Q: What surface of the bacterial DifB protein does this minibinder cover?

Target: MSAPADAADQLRAFGLTYPEAHLKSPWPGHADLAVKDKTFAYVSAAGEPFSLSCKLPFTGPEAREMSFVQPTGYGLGKSGWVTASWPDDVADPMAMFRAWIDESYRAQAPKKLVALAPAFAG

Starting binder: PSEEERREIIRELRFILIFLNQLKEDVKEEREEAEEENPERAERLEAIEAIIEALMEIVYRIIKALSQ

Here is the predicted structure of the unmutated complex.
């Protein structure tokens, strides 16, 4: 099952609601979520197959057990980064991915900004 | 290489880009922490940042060449 056409843009928009969140282009054609110049989510570009990469220090081990999830990256190992394609077997993938973005923001942002973020409600 | 193999290679190269960008951001943070107390270390870290950035450019250009 393919991702909705606007899924990546919706996740970018969600991430931008966090304190001082902004878009960063680490390489051409990408608009990824960052805070204080630290990227907290890599989100697929328009026209690419859906992909989301997040740092998940708490839920990462469980997330990697899912068939559409793998550890991110070449050599990142213990950093907690995972990458997902669009799942076939999750009832609400957008809710799950919003939770990933929340966890990743809290992992990457300075403590002062994390304290300003509202409690995650889903 | 088949189209499937090409897509797999591009996916792995994109993982390398993510890794390098995370490394660059970590080095930048360490450089900024060192700037007041250890300017010689900060200068070395700045050089490392530049090297990582050059590596990212090379990897991106390989992806671009493979993507046509």
């Amino acid at each position: 099952m393919s991702a909705p056409a606007d899924a990546a843009d919706q996740l970018r928009a969600f991430g931008l609601t966090y304190p001082e969140a902004h878009l960063k282009s680490p390489w051409p054609g990408h608009a990824d979520l960052a805070v204080k110049d630290k990227t907290f989510a890599y989100v697929s570009a328009a026209g690419e197959p859906f992909s989301l990469s997040c740092k998940l220090p708490f839920t990462g081990p469980e997330a990697r057990e899912m068939s559409f999830v793998q550890p991110t990256g070449y050599g990142l190992g213990k950093s907690g980064w995972v990458t997902a394609s669009w799942p076939d077997d999750v009832a609400d993938p957008m809710a799950m991915f919003r939770a990933w973005i929340d966890e990743s923001y809290r992992a990457q942002a300075p403590k002062k900004l994390v304290a300003l973020a509202p409690a995650f409600a889903g | 290489p088949s189209e499937e193999e090409r897509r797999e290679i591009i996916r792995e190269l994109r993982f390398i880009l993510i890794f390098l960008n995370q490394l660059k951001e970590d080095v930048k943070e360490e450089r900024e922490e060192a700037e007041e107390e250890n300017p010689e270390r900060a200068e070395r870290l700045e050089a490392i940042e530049a090297i990582i950035e050059a590596l990212m450019e090379i990897v991106y250009r390989i992806i671009k060449a493979l993507s046509q």

A: Mostly strands and loops. The target's Thr39 and Tyr42 lie centrally, flanked by its Pro26–Pro28 and Thr72–Tyr74 loops and its charged Lys24, Asp37 and Lys38. The binder's first helix supplies most contacts. All structures and binding changes here are computed predictions rather than observations.

Q: What does leucine in place of the binder's Asn21 do?

A: Asn21 touches target Pro26 and hydrogen-bonds to Thr39 and Tyr42. The mutant is predicted to impair binding greatly. Leucine rests against Pro26 and Tyr42 but cannot form either bond, which probably explains the loss.

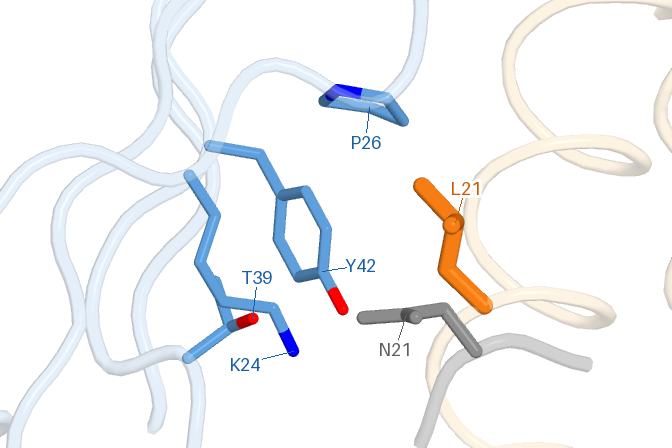
Leucine (orange) in place of Asn21 (gray), with target Pro26, Thr39 and Tyr42 (blue). Dashes in these pictures mark polar contacts in a single prediction; the discussion ignores those that don't recur across predictions.

Q: And glutamate in place of Arg14, tyrosine of Leu17, methionine of Phe19 and phenylalanine of Gln22?

A: On the target, the first three meet Glu48, Trp27 and Leu76 respectively, while Gln22 hydrogen-bonds to Tyr42 and Gln108. Predicted binding is severely impaired. No reliable bound arrangement emerges, so the cause stays unresolved.

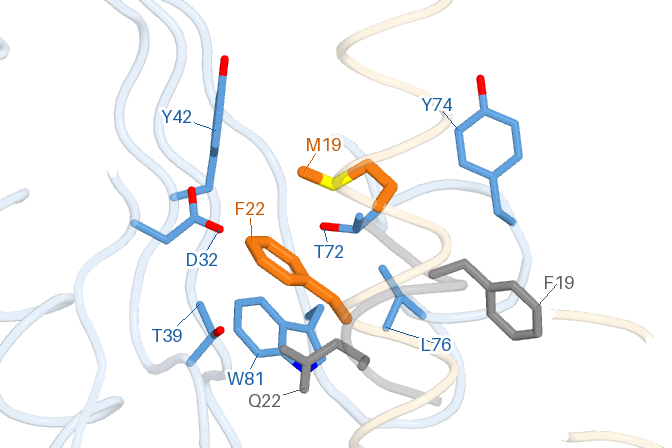
Phenylalanine in place of Gln22 and methionine of Phe19, near target Tyr42, Leu76 and Trp81.

Q: Methionine in place of Phe19, tryptophan of Glu25, histidine of Lys28 and tryptophan of Tyr60?

A: The originals contact target Leu76, Lys24, Asp37 and Trp27 respectively, Tyr60 reaching from the second helix. This set is predicted to impair binding sharply. The binder's placement is uncertain, though removing two salt bridges may contribute.

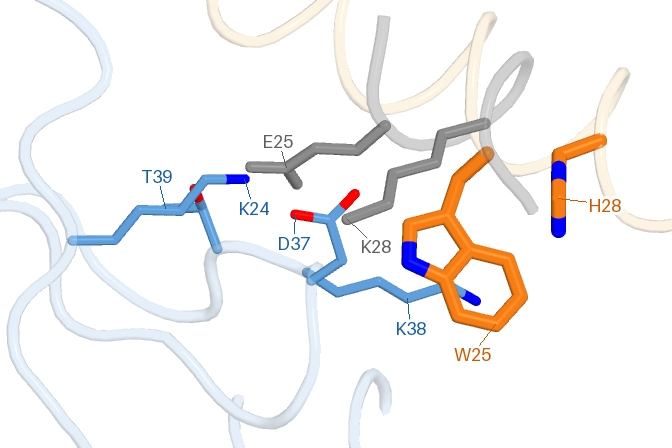
Tryptophan in place of Glu25 and histidine of Lys28, near target Lys24 and Asp37.

Q: What about glutamate in place of Phe15?

A: Phe15 lies against target Gln70, Gly73 and Thr83. The substitution is predicted to improve binding, and this mutant becomes the parent for further changes. Glutamate touches target Tyr74 and hydrogen-bonds to Thr83 and the Gly73 backbone, apparently satisfying polar groups that the ring only covers.

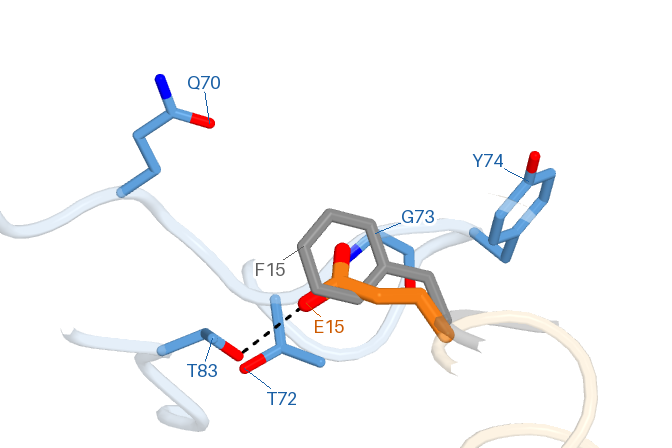
Glutamate in place of Phe15, near target Gly73, Tyr74 and Thr83.

Q: Glutamine in place of Glu25?

A: Glu25 pairs with target Lys24, touches Lys38 and hydrogen-bonds to Thr39. Modelled binding is impaired. Glutamine keeps the hydrogen bonds but loses the salt bridge, suggesting that the charge matters.

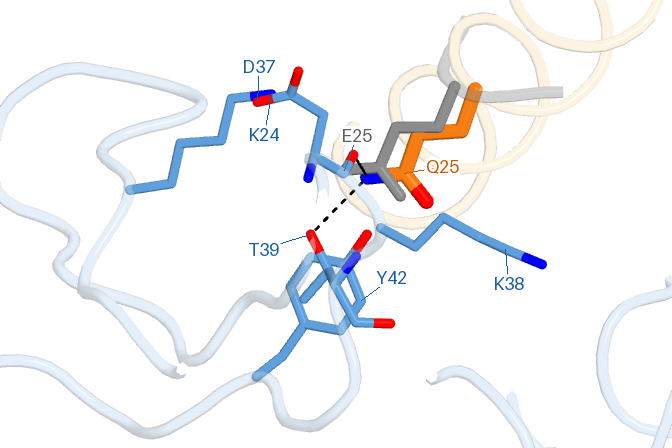
Glutamine in place of Glu25, near target Lys24 and Thr39.

Q: Tyrosine in place of Arg14?

A: Arg14 forms a salt bridge with target Glu48. Predicted binding is essentially unchanged, so arginine stays. Tyrosine leans on target Trp27 instead, perhaps an even trade.

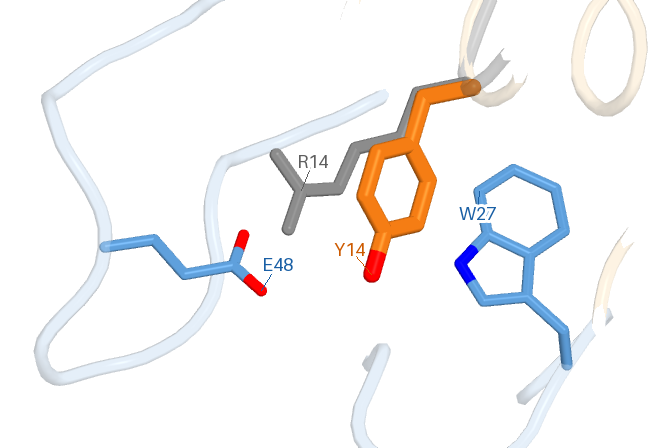
Tyrosine in place of Arg14, near target Trp27 and Glu48.

Q: Histidine in place of Glu25?

A: This removes the partner of target Lys24 and is predicted to impair binding. Histidine still bonds to target Thr39 but, like glutamine, offers no negative charge, the likely shortfall.

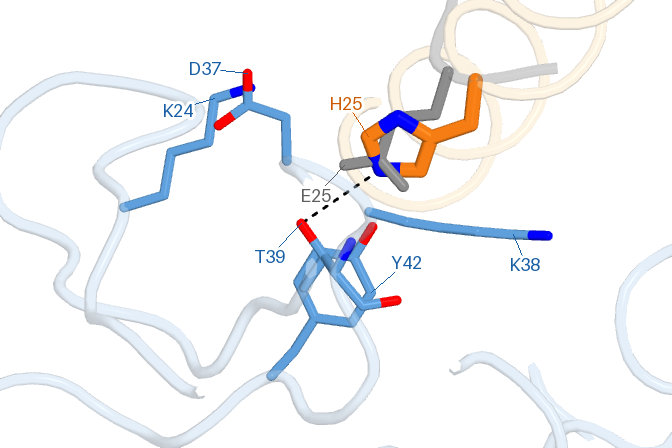
Histidine in place of Glu25, near target Lys24 and Thr39.

Q: That same substitution, plus methionine in place of Leu17, serine of Ile18 and histidine of Tyr60?

A: Leu17 and Tyr60 touch target Trp27, and Ile18 touches target Tyr42. Computed binding is greatly impaired, with no dependable placement. Weaker nonpolar packing may compound the missing charge.

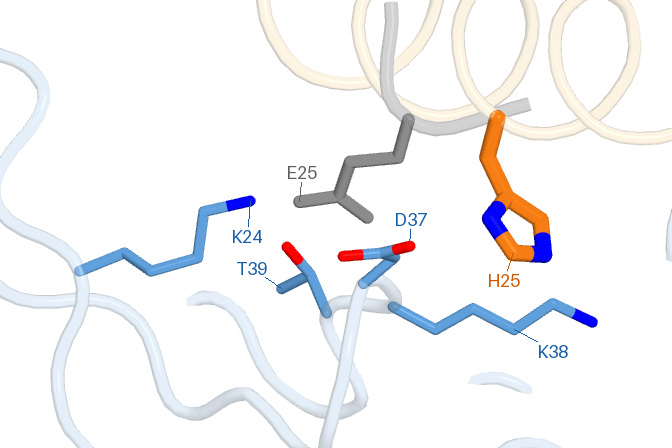
Histidine in place of Glu25, near target Lys24, Lys38 and Thr39.

Q: How does tyrosine fare in place of Glu15?

A: Glu15 hydrogen-bonds to target Gly73 and Thr83. Tyrosine is expected to impair binding. It spreads over the target's Thr72–Tyr74 loop and Thr83 without those bonds, so coverage seems a poor substitute.

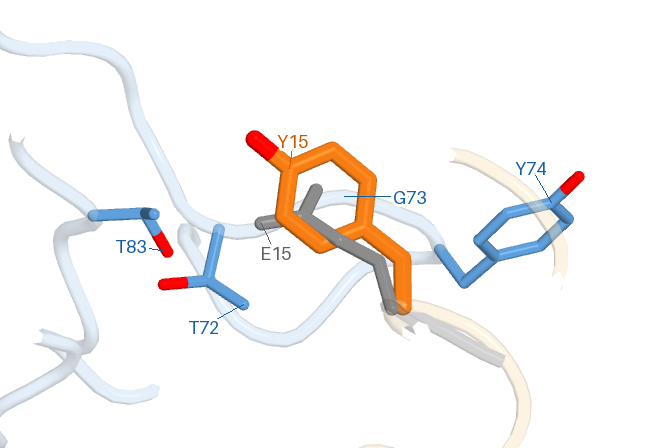
Tyrosine in place of Glu15, near target Gly73, Tyr74 and Thr83.

Q: Leucine in place of Arg11, lysine of Arg14, aspartate of Glu15 and leucine of Ile18?

A: Arg11 has no lasting contact; the others meet target Glu48, Thr83 and Tyr42 respectively. The prediction is impaired binding. Lysine keeps the salt bridge and Leu18 adds target Trp27, but aspartate, perhaps too short, loses both hydrogen bonds. Its share of the loss is not isolated.

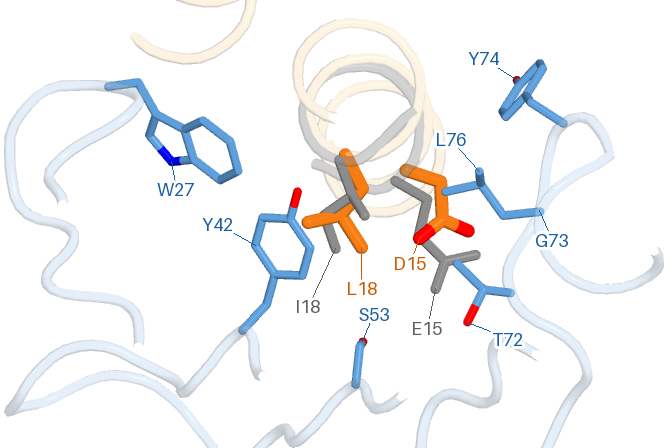
Leucine in place of Ile18 and aspartate of Glu15, near target Trp27, Tyr42 and Tyr74.

Q: Methionine alone in place of Leu17?

A: Leu17 rests on target Trp27. Modelled binding holds about level, and the parent stays. Methionine, similarly nonpolar, appears to do the same job.

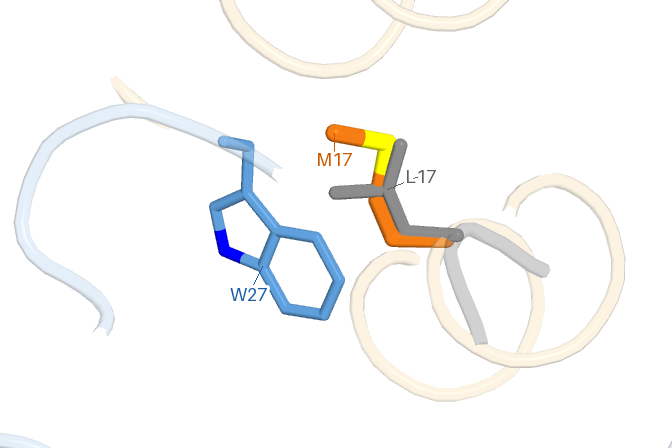
Methionine in place of Leu17, near target Trp27.

Q: Lysine in place of Glu25?

A: Glu25 sits by target Lys24, Lys38 and Thr39. Reversing its charge is predicted to impair binding severely. The new lysine touches only target Asp37, probably repelled by the target's lysines, and binder Asn21 also loses its bond to Thr39.

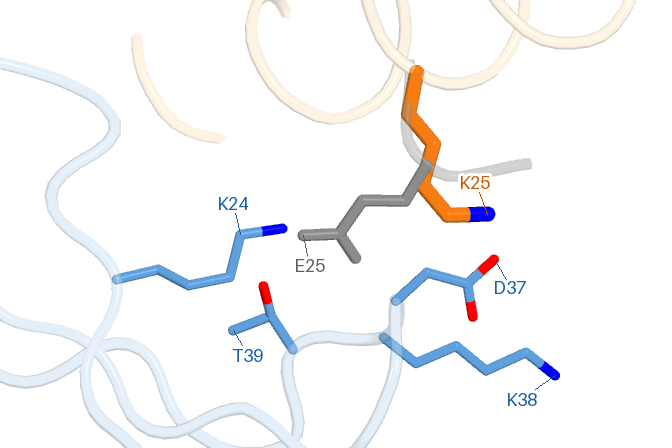
Lysine in place of Glu25, near target Lys24, Asp37 and Lys38.

Q: Glutamate in place of Arg14, arginine of Glu15, aspartate of Phe19 and arginine of Asn21?

A: Their target partners include Glu48, Thr83, Leu76 and Thr39 respectively. Predicted binding is heavily impaired. The complex is too uncertain to interpret, although misplaced charges are a plausible cause.

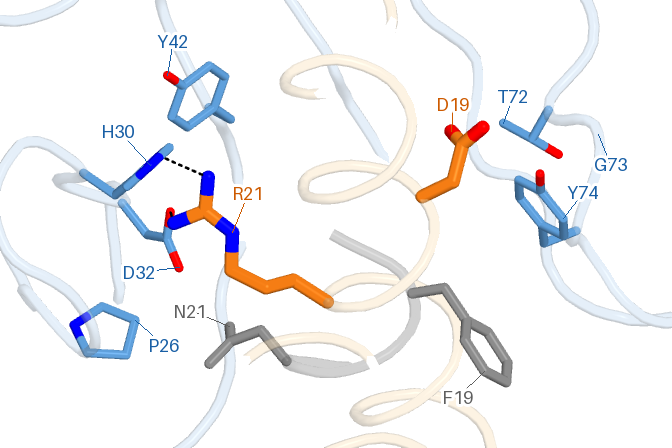
Arginine in place of Asn21 and aspartate of Phe19, near target Pro26, Tyr42 and Tyr74.

Q: Lysine in place of both Arg11 and Glu25, and leucine of both Glu15 and Phe19?

A: Arg11 lacks a steady partner, Glu25 pairs with target Lys24, and the other two touch target Tyr74. This mutant is predicted to impair binding greatly. Its contacts cannot be trusted, but Lys25 alone already brings a large predicted loss.

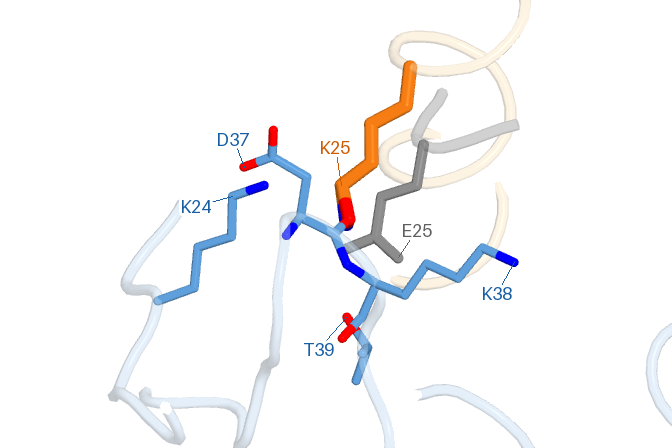
Lysine in place of Glu25, near target Lys24, Lys38 and Thr39.

Q: Tyrosine alone in place of Leu17?

A: Replacing this neighbour of target Trp27 impairs computed binding. Tyrosine reaches target Pro26 and Tyr42 as well, but binder Asn21 and Met56 lose touch with Pro26, which suggests crowding.

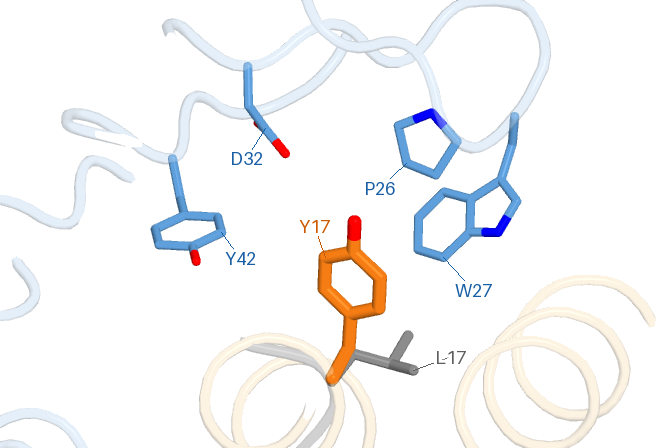
Tyrosine in place of Leu17, near target Pro26, Trp27 and Tyr42.

Q: Glutamine in place of Glu12, methionine of Ile16, tyrosine of Lys28 and isoleucine of Glu29?

A: The first two contact target Tyr74; the others form salt bridges with target Asp37 and Lys38. Together the substitutions are predicted to improve binding, making this the parent. Gln12 bonds to Tyr74 through its backbone, Met16 touches Tyr74, Tyr28 covers Asp37, and Ile29 meets Asp37 and Lys38. Packing may outweigh salt bridges that compete with water, but no single substitution can be credited.

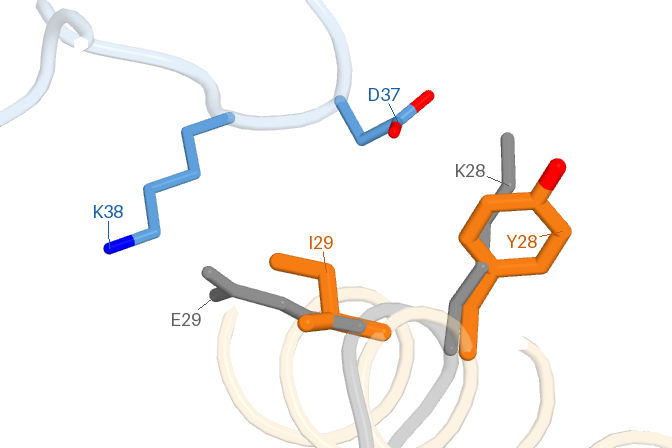
Isoleucine in place of Glu29 and tyrosine of Lys28, near target Asp37 and Lys38.

Q: Phenylalanine in place of Glu15, leucine of Met16, and alanine of both Phe19 and Tyr28?

A: The first three touch target Tyr74, and Tyr28 touches target Asp37. Binding is predicted to be impaired. Phe15 covers the loop without hydrogen bonds, Leu16 keeps Tyr74, Ala19 retains only target Leu76, and Ala28 loses contact. Lost bonds and lost bulk may both count.

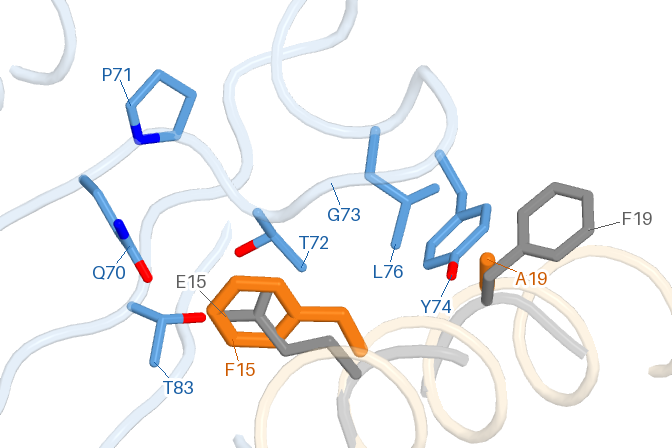
Phenylalanine in place of Glu15 and alanine of Phe19, near target Tyr74, Leu76 and Thr83.

Q: Phenylalanine in place of Glu15, alanine of Tyr28, lysine of Glu32 and glutamate of Ser67?

A: Glu15 bonds to target Gly73 and Thr83, Tyr28 and Glu32 adjoin target Asp37, and Ser67, on the second helix, has no stable contact. The combination impairs modelled binding. Lys32 turns a like-charge encounter into a salt bridge with Asp37, apparently too little to offset the bonds and packing lost at 15 and 28.

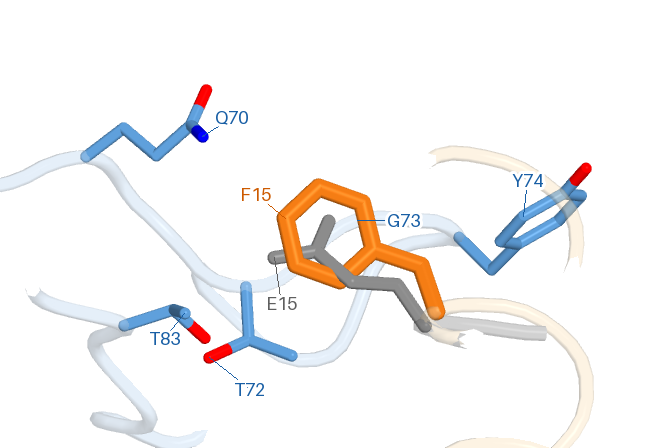
Phenylalanine in place of Glu15, near target Gln70, Gly73 and Thr83.

Q: Asparagine in place of Glu15?

A: Besides making its two hydrogen bonds, Glu15 touches target Thr72 and Tyr74. Asparagine is predicted to impair binding. Only the Tyr74 contact survives, suggesting, as with aspartate, that reach matters.

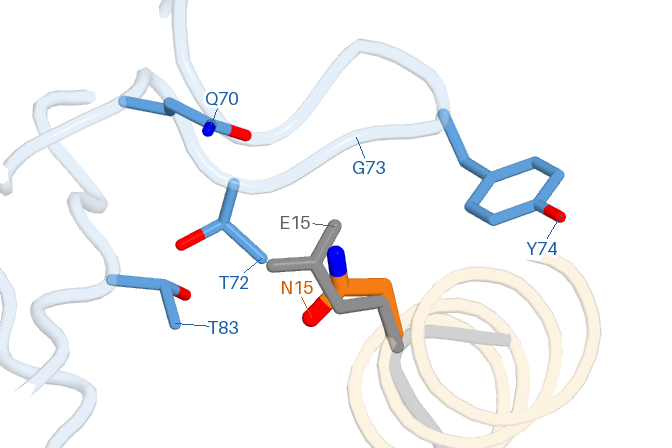
Asparagine in place of Glu15, near target Gly73, Tyr74 and Thr83.

Q: Which design comes out best?

A: The current parent, carrying Gln12, Glu15, Met16, Tyr28 and Ile29. Its interface is confidently modelled, and its predicted binding is greatly improved over the start.

Final binder: PSEEERREIIRQLREMLIFLNQLKEDVYIEREEAEEENPERAERLEAIEAIIEALMEIVYRIIKALSQ

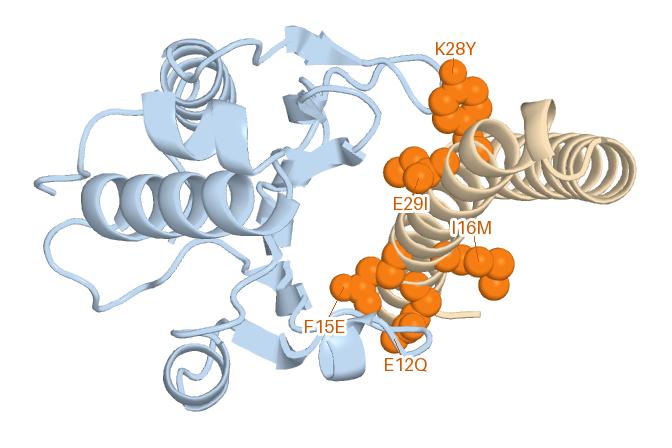
The final complex, with the target pale blue, the binder pale orange and changed side chains as orange spheres.

Q: What does this target want from a binder?

A: The predictions favor three polar anchors on the binder: Glu15, long enough to reach target Gly73 and Thr83; Asn21, bonding to target Thr39 and Tyr42; and Glu25, offering negative charge to target Lys24. Position 17 suits leucine or methionine against target Trp27, while 14 accepts arginine or tyrosine. Gln12, Met16, Tyr28 and Ile29 are favored as a group. The binder also keeps packing from Ile18, Phe19, Met56 and Tyr60 and a hydrogen bond from Gln22, though no mutant isolates their worth. The predictions argue against short or aromatic side chains at 15, a bulky ring at 17, losing the hydrogen bonds at 21, and a neutral or, especially, positive residue at 25.